The starting design was an 82-residue minibinder that lay with its first and third helices against a GGDEF domain-containing protein from Lonsdalea populi.

Target sequence: HWRLSSEAHTDPLTGLLNRRGLQEGLEMVMLEKKSVSVVVIDIDNFKKVNDTYGHDIGDEVIRQLGQQIRSNARKMDIMCRTGGEEFLMLLPGTDIHIASIIAERLRKSVERMIFPMCRHITVSLGVTSFTPKQCPLDMAVKTADNALYKAKNTGRNRVVVEYIAGGSIAPL

Starting binder sequence: MKKKTKKEKKEFKKFIKEYIEDLKEYMEKLAKKNGGKVKSYDIEELIEQFLKYLKDEGFDPDNEDEDDLFDALIKFLQKLIK

Folding the sequences together gives this model.
């Protein structure tokens, strides 16, 4: 039952784009001639939050994280909830160094928040940059996902940066 | 457009200062990893350079939308690190 096309493109809990909205927003981002940065975000130990405090508290964590993501973004940035606890930011015209700073500021802001009931939540983040004419988005997202995997496996609550085109870059 | 209050101007200056401090920290980490030395930044001097950048680009920091000022800050920081 469809009522509004904007609801088909947004996540009702956070107001961020859903995956469909992300795909429709990509046309303008993929025209960017300079760097676009990709930030993938996952809530640390989110299953434990749901198991311990129930889905209502988990939903509130997601809602508040969505607000933090929006607060750390410009109007031209694309912000998407890609899964239950997974988020993505596309930052047009933003190089990897600035994107790393943005990601670290987001990580710090979440770390400092006090969430209802569960109190302390952290996120892990993977960051990369690409030039859309030289690299497809799905390769950039995969690279950022690999960086996120490293963030989770090296202790969580951290930003890992990975470069496209064969470079392995140590985390910041 | 409504001019920013004294409190709003102070909060905006704090926001810029925090971003510039985070840039400095990031560049120091990167230089240590690569064995180089990072240029020392005077935070207040960089804030004044950003305000001059805004004026040169035609922005009035007292009257501009926060999203436009944020975008301008990102652009300034990218020029600074190049």

The binder's first helix ran along the target's His97, Ile101, Arg105 and Lys108, while its third reached from the loop around the target's Arg74 to Ile98. All structures here were predicted, and every effect was computed from them, not measured. Each candidate was compared with the reference, the best design up to that point.

The first candidate had isoleucine in place of Asp71, which formed a salt bridge with the target's Arg74 and lay against Met76. Computed binding fell sharply. No reliable pose emerged, though a purely hydrocarbon side chain plausibly left the arginine without a polar partner.

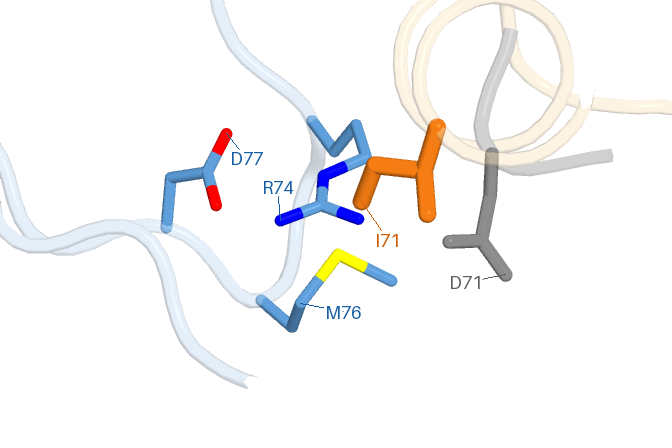
Isoleucine in place of Asp71, overlaid on the earlier pose near the target's Arg74 and Met76, with the old side chain gray, the new one orange and target residues blue. Dashes in these pictures mark polar contacts in a single prediction; a bond that most other predictions lack is treated as absent in the text.

Histidine was then tried in place of Gln78, which hydrogen-bonded to the target's backbone at Gly93 and Asp95 and rested on Thr94, Asp95 and Ile98. Computed binding went down. Histidine kept the packing and the bond to Asp95 but not that to Gly93; its rigid ring may have fitted this loop less well than a flexible chain.

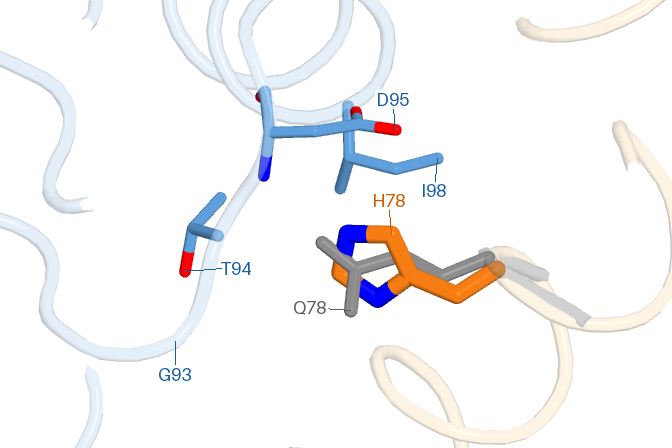
Histidine in place of Gln78, with the target's Gly93, Thr94, Asp95 and Ile98.

Next came phenylalanine in place of Tyr19, whose ring lay on the target's Ile101 and Arg105. Computed binding went up, and this candidate became the reference. The new ring also reached the target's Ile102, and the binder's Asp67 gained contact with the target's Arg74. Shedding the hydroxyl probably let the ring settle among the isoleucines without burying a polar group.

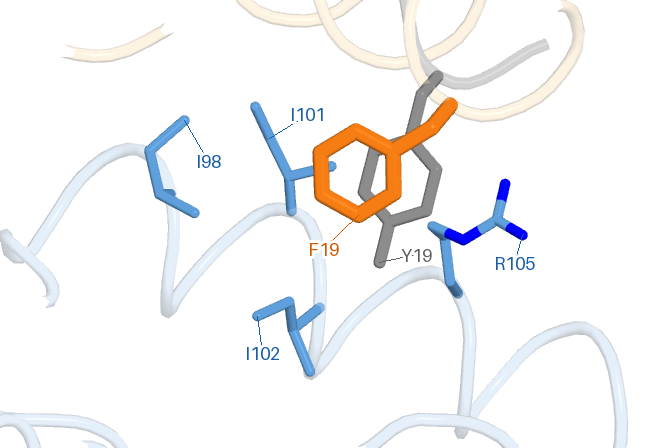
Phenylalanine in place of Tyr19, with the target's Ile101, Ile102 and Arg105.

Another candidate carried asparagine in place of Phe15, which only grazed the target's Arg105. The substitution lowered computed binding. Asparagine grazed the same residue, so the contacts offered no explanation, although its weak preference for helices may have mattered.

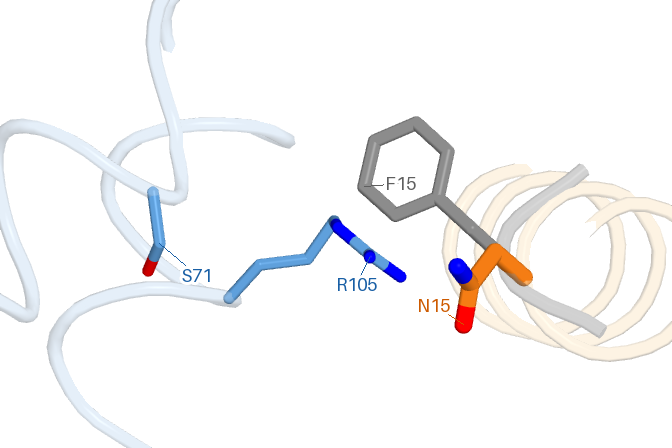
Asparagine in place of Phe15, with the target's Ser71 and Arg105.

Proline was put in place of Asp67, a third-helix residue touching the target's Arg74 and Lys75. Computed binding held level, and the reference stayed. Proline kept both contacts, and the binder's Asp68 formed a salt bridge with the target's Lys75, perhaps making up for the missing charge. The binder's Ile81 lost touch with the target's His97.

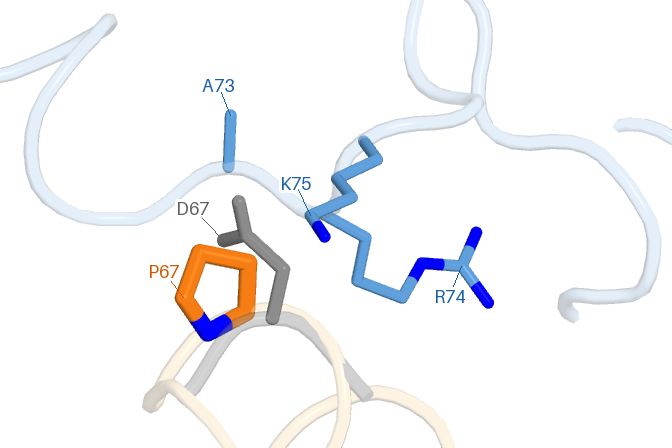
Proline in place of Asp67, with the target's Arg74 and Lys75.

Methionine in place of Gln78 revisited the residue bonded to the target's backbone at Gly93 and Asp95. Computed binding hardly moved. Methionine made neither hydrogen bond but lay against the target's Thr94, Asp95 and Ile98, suggesting that packing by a flexible, neutral chain could stand in for those bonds.

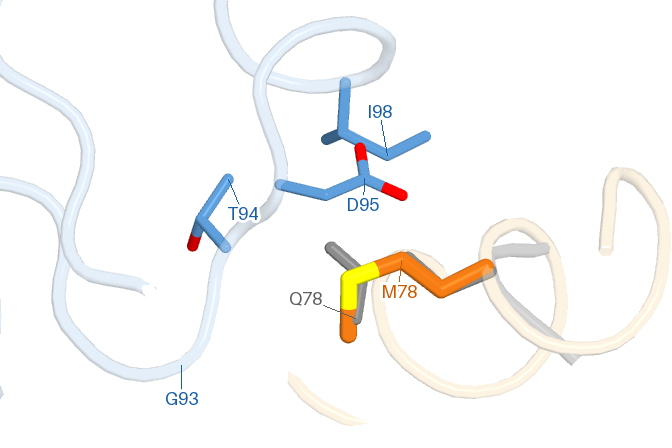
Methionine in place of Gln78, with the target's Gly93, Thr94, Asp95 and Ile98.

The next substitution was isoleucine in place of Glu18, which brushed the target's Arg105. Computed binding dropped steeply. Isoleucine brushed it too, and the binder's Asn34 gained a hydrogen bond to the backbone of the target's Leu172. Neither accounted for the drop; a branched, nonpolar group may have been ill suited to this spot beside a charge.

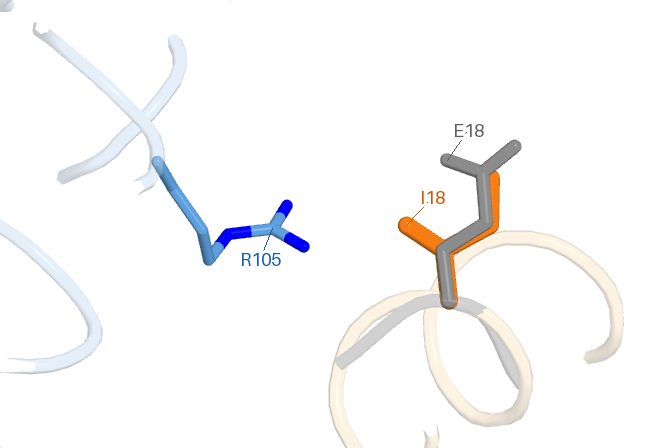
Isoleucine in place of Glu18, with the target's Arg105.

Threonine was tried in place of Asp71, the residue paired with the target's Arg74 and touching Met76. Computed binding rose, making this the new reference. Threonine hydrogen-bonded to Arg74 and no longer rested on Met76. The binder's Asp67 gained a bond to the backbone of the target's Lys75 and its Leu77 met the target's Ile98, while its Phe70 left the target's Ala73. Taken with the isoleucine result, this suggested that the position needed a small polar group, but not necessarily a charge.

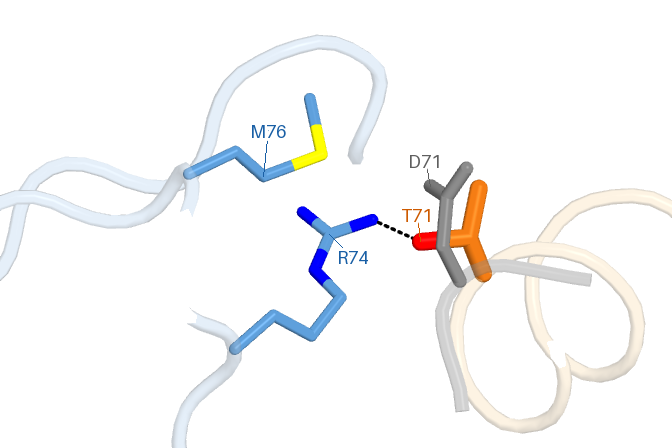
Threonine in place of Asp71, with the target's Arg74 and Met76.

Arginine in place of Lys33 altered a first-helix residue with no lasting hold on the target. Computed binding was essentially unchanged. Arginine found no steady partner either, and it preserved the charge.

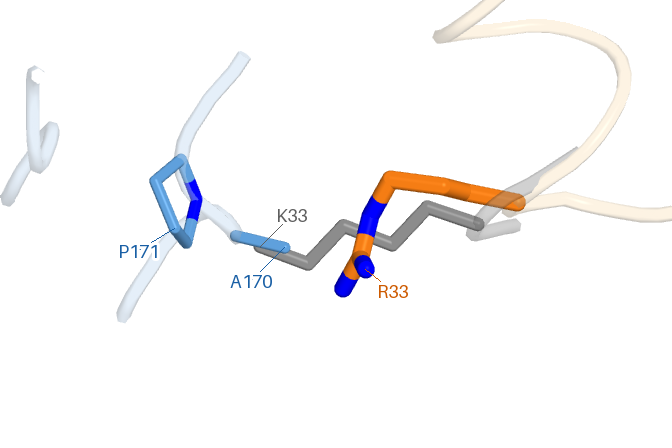
Arginine in place of Lys33, with the target's Ala170 and Pro171.

A further candidate had tyrosine in place of the binder's Ile74, which sat against the target's Arg74 and Ile98. Computed binding went down by a wide margin. Tyrosine kept those contacts and reached the target's Ile102, but the binder's Met27 lost the target's Leu172, and its Gln78 lost the bond to the target's Gly93. The larger ring probably crowded the interface.

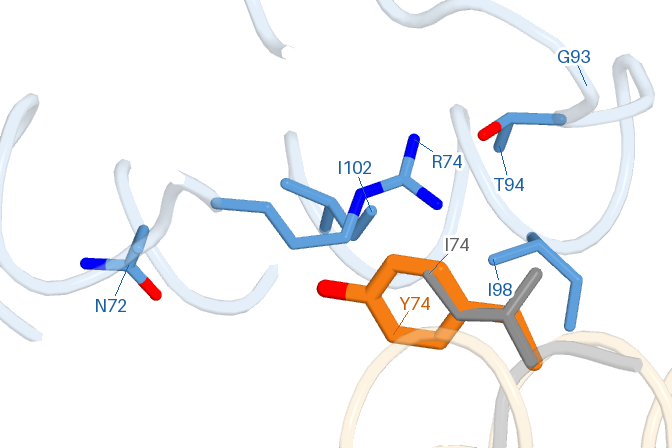
Tyrosine in place of Ile74, with the target's Arg74, Ile98 and Ile102.

Glutamate was then put in place of Gln78, still bonded to the target's backbone at Gly93 and Asp95. A large fall in computed binding followed. Glutamate retained the packing and the bond to Asp95, but brought its negative charge close to that aspartate's own. Since neutral methionine had been tolerated without either bond, repulsion was the likely cause.

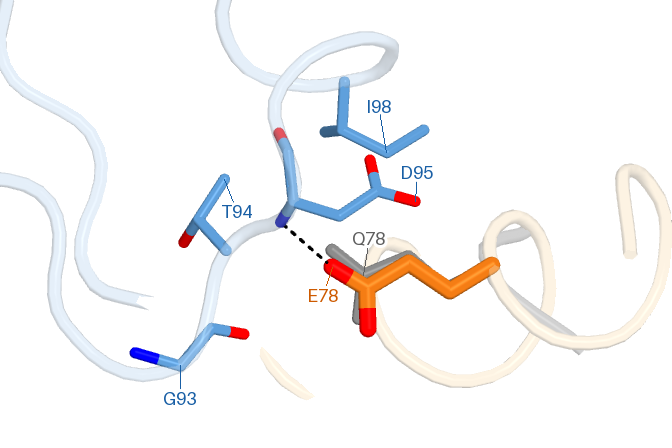
Glutamate in place of Gln78, with the target's Gly93, Thr94, Asp95 and Ile98.

Alanine in place of Leu23 shortened a side chain that rested on the target's Ile101. Computed binding went up, and the candidate took over as the reference. Alanine scarcely reached Ile101, the binder's Met27 left the target's Leu172, and its Gln78 lost the bond to the target's Gly93. These losses did not explain the gain, though a smaller residue may have let the helix seat more comfortably.

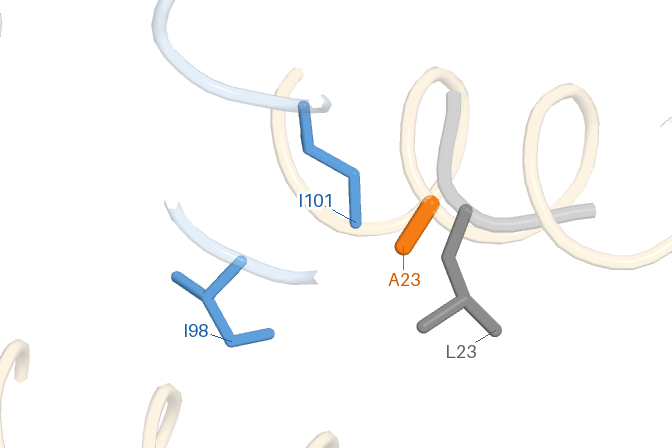
Alanine in place of Leu23, with the target's Ile98 and Ile101.

Serine was tried in place of Glu18, at the fringe of the target's Arg105. Computed binding stayed about where it was, so the substitution was not kept. The serine hydrogen-bonded to Arg105 through both side chain and backbone. Set beside the isoleucine result, this hinted that polarity mattered here more than charge.

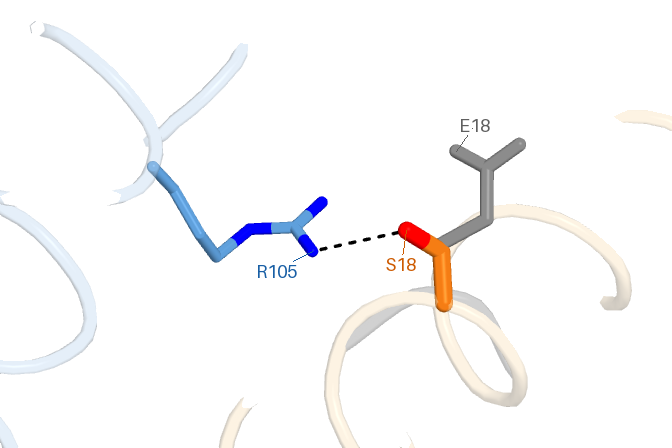
Serine in place of Glu18, with the target's Arg105.

Arginine in place of Lys33, which still had no stable target contact, was tested on the updated reference. There was no appreciable shift in computed binding. Once again, arginine did not engage the target.

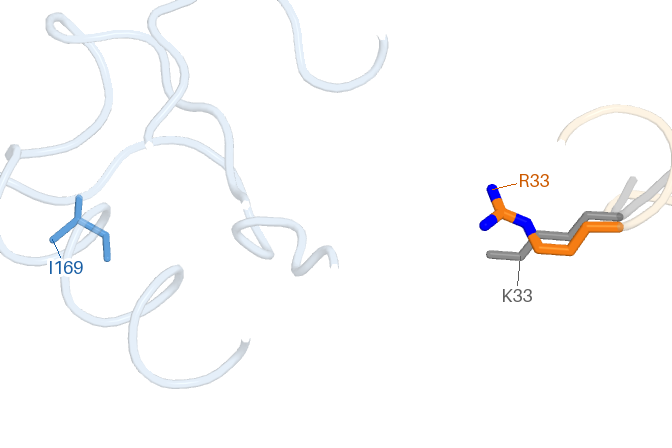
Arginine in place of Lys33, with the target's Ile169.

Tyrosine in place of the binder's Ile74, still against the target's Arg74 and Ile98, was also repeated. Computed binding declined, though less steeply than before. The ring again added a contact with the target's Ile102, and its bulk presumably cost more than that contact returned.

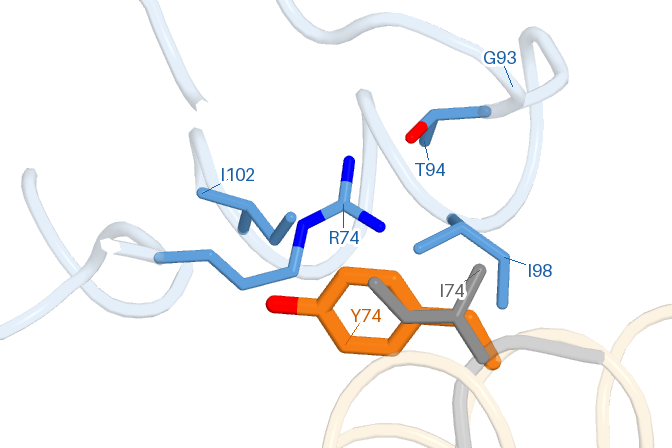
Tyrosine in place of Ile74, with the target's Arg74, Ile98 and Ile102.

Leucine in place of Lys3 changed a loop residue that made no regular contact with the target. Computed binding remained much the same. Leucine likewise lay away from the interface.

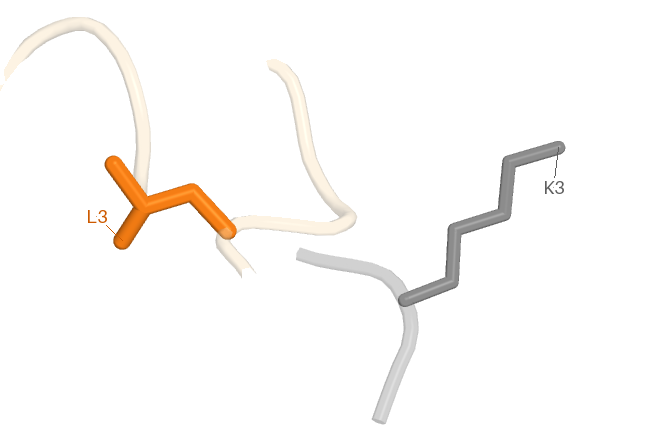
Leucine in place of Lys3, with the old binder overlaid on the new pose and no target residue near enough to draw.

Asparagine was put in place of Lys82, the binder's terminal residue, which lacked a consistent target partner. The substitution left computed binding level. Asparagine hydrogen-bonded to the target's Asp95, but a bond at an exposed chain end competes with water and was probably worth little.

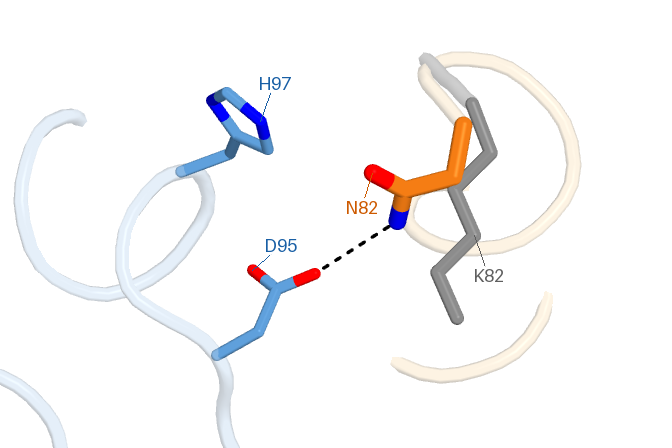
Asparagine in place of Lys82, with the target's Asp95 and His97.

Arginine in place of Leu30 replaced a side chain lying on the target's Leu172. Computed binding showed no clear change. Arginine rested on the target's His97 instead, apparently trading one peripheral contact for another.

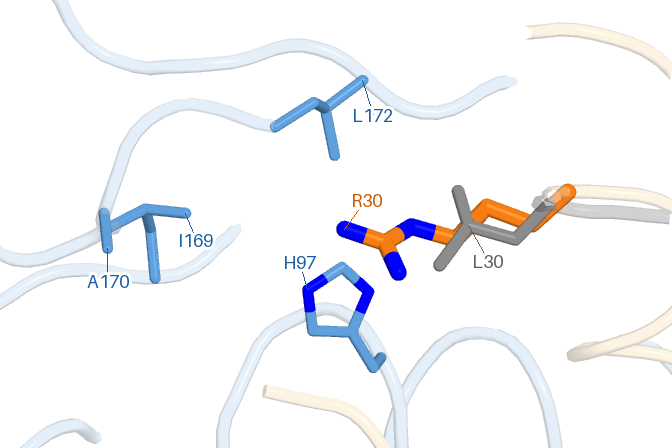
Arginine in place of Leu30, with the target's His97 and Leu172.

The best design overall carried phenylalanine in place of Tyr19, threonine in place of Asp71 and alanine in place of Leu23. Its computed binding was far above that of the starting design, and its interface was predicted with confidence.

Final binder sequence: MKKKTKKEKKEFKKFIKEFIEDAKEYMEKLAKKNGGKVKSYDIEELIEQFLKYLKDEGFDPDNEDEDDLFTALIKFLQKLIK

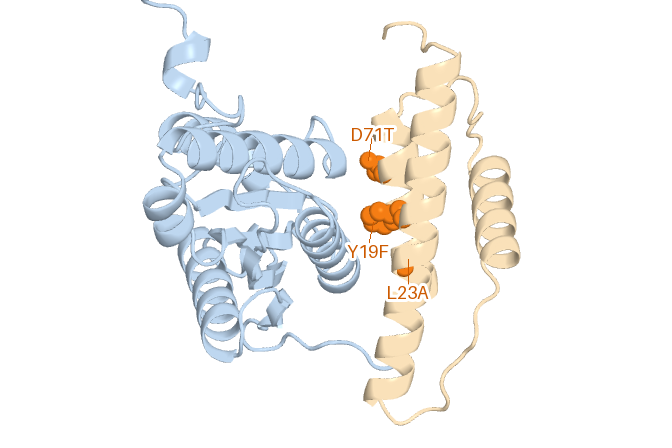
The final complex, with the target pale blue, the binder pale orange and the side chains that differ from the start as orange spheres.

The predictions favored a binder that covered the target's Ile98, Ile101 and Ile102 with well-fitted nonpolar groups: phenylalanine at binder position 19, a small residue at 23 and isoleucine at 74, supported by Leu77. Around that core, they favored a small hydrogen-bonding side chain at binder position 71 for the target's Arg74, a polar residue at 18, and a flexible, neutral one at 78. The binder's Tyr26 and Ile81 against the target's His97, and its Asp22 and Glu25 paired with the target's Arg105 and Lys108, also carried the modelled interface, but were never varied. The predictions disfavored isoleucine at binder positions 18 and 71, asparagine at 15, tyrosine at 74, and histidine or especially glutamate at 78, beside the target's Asp95.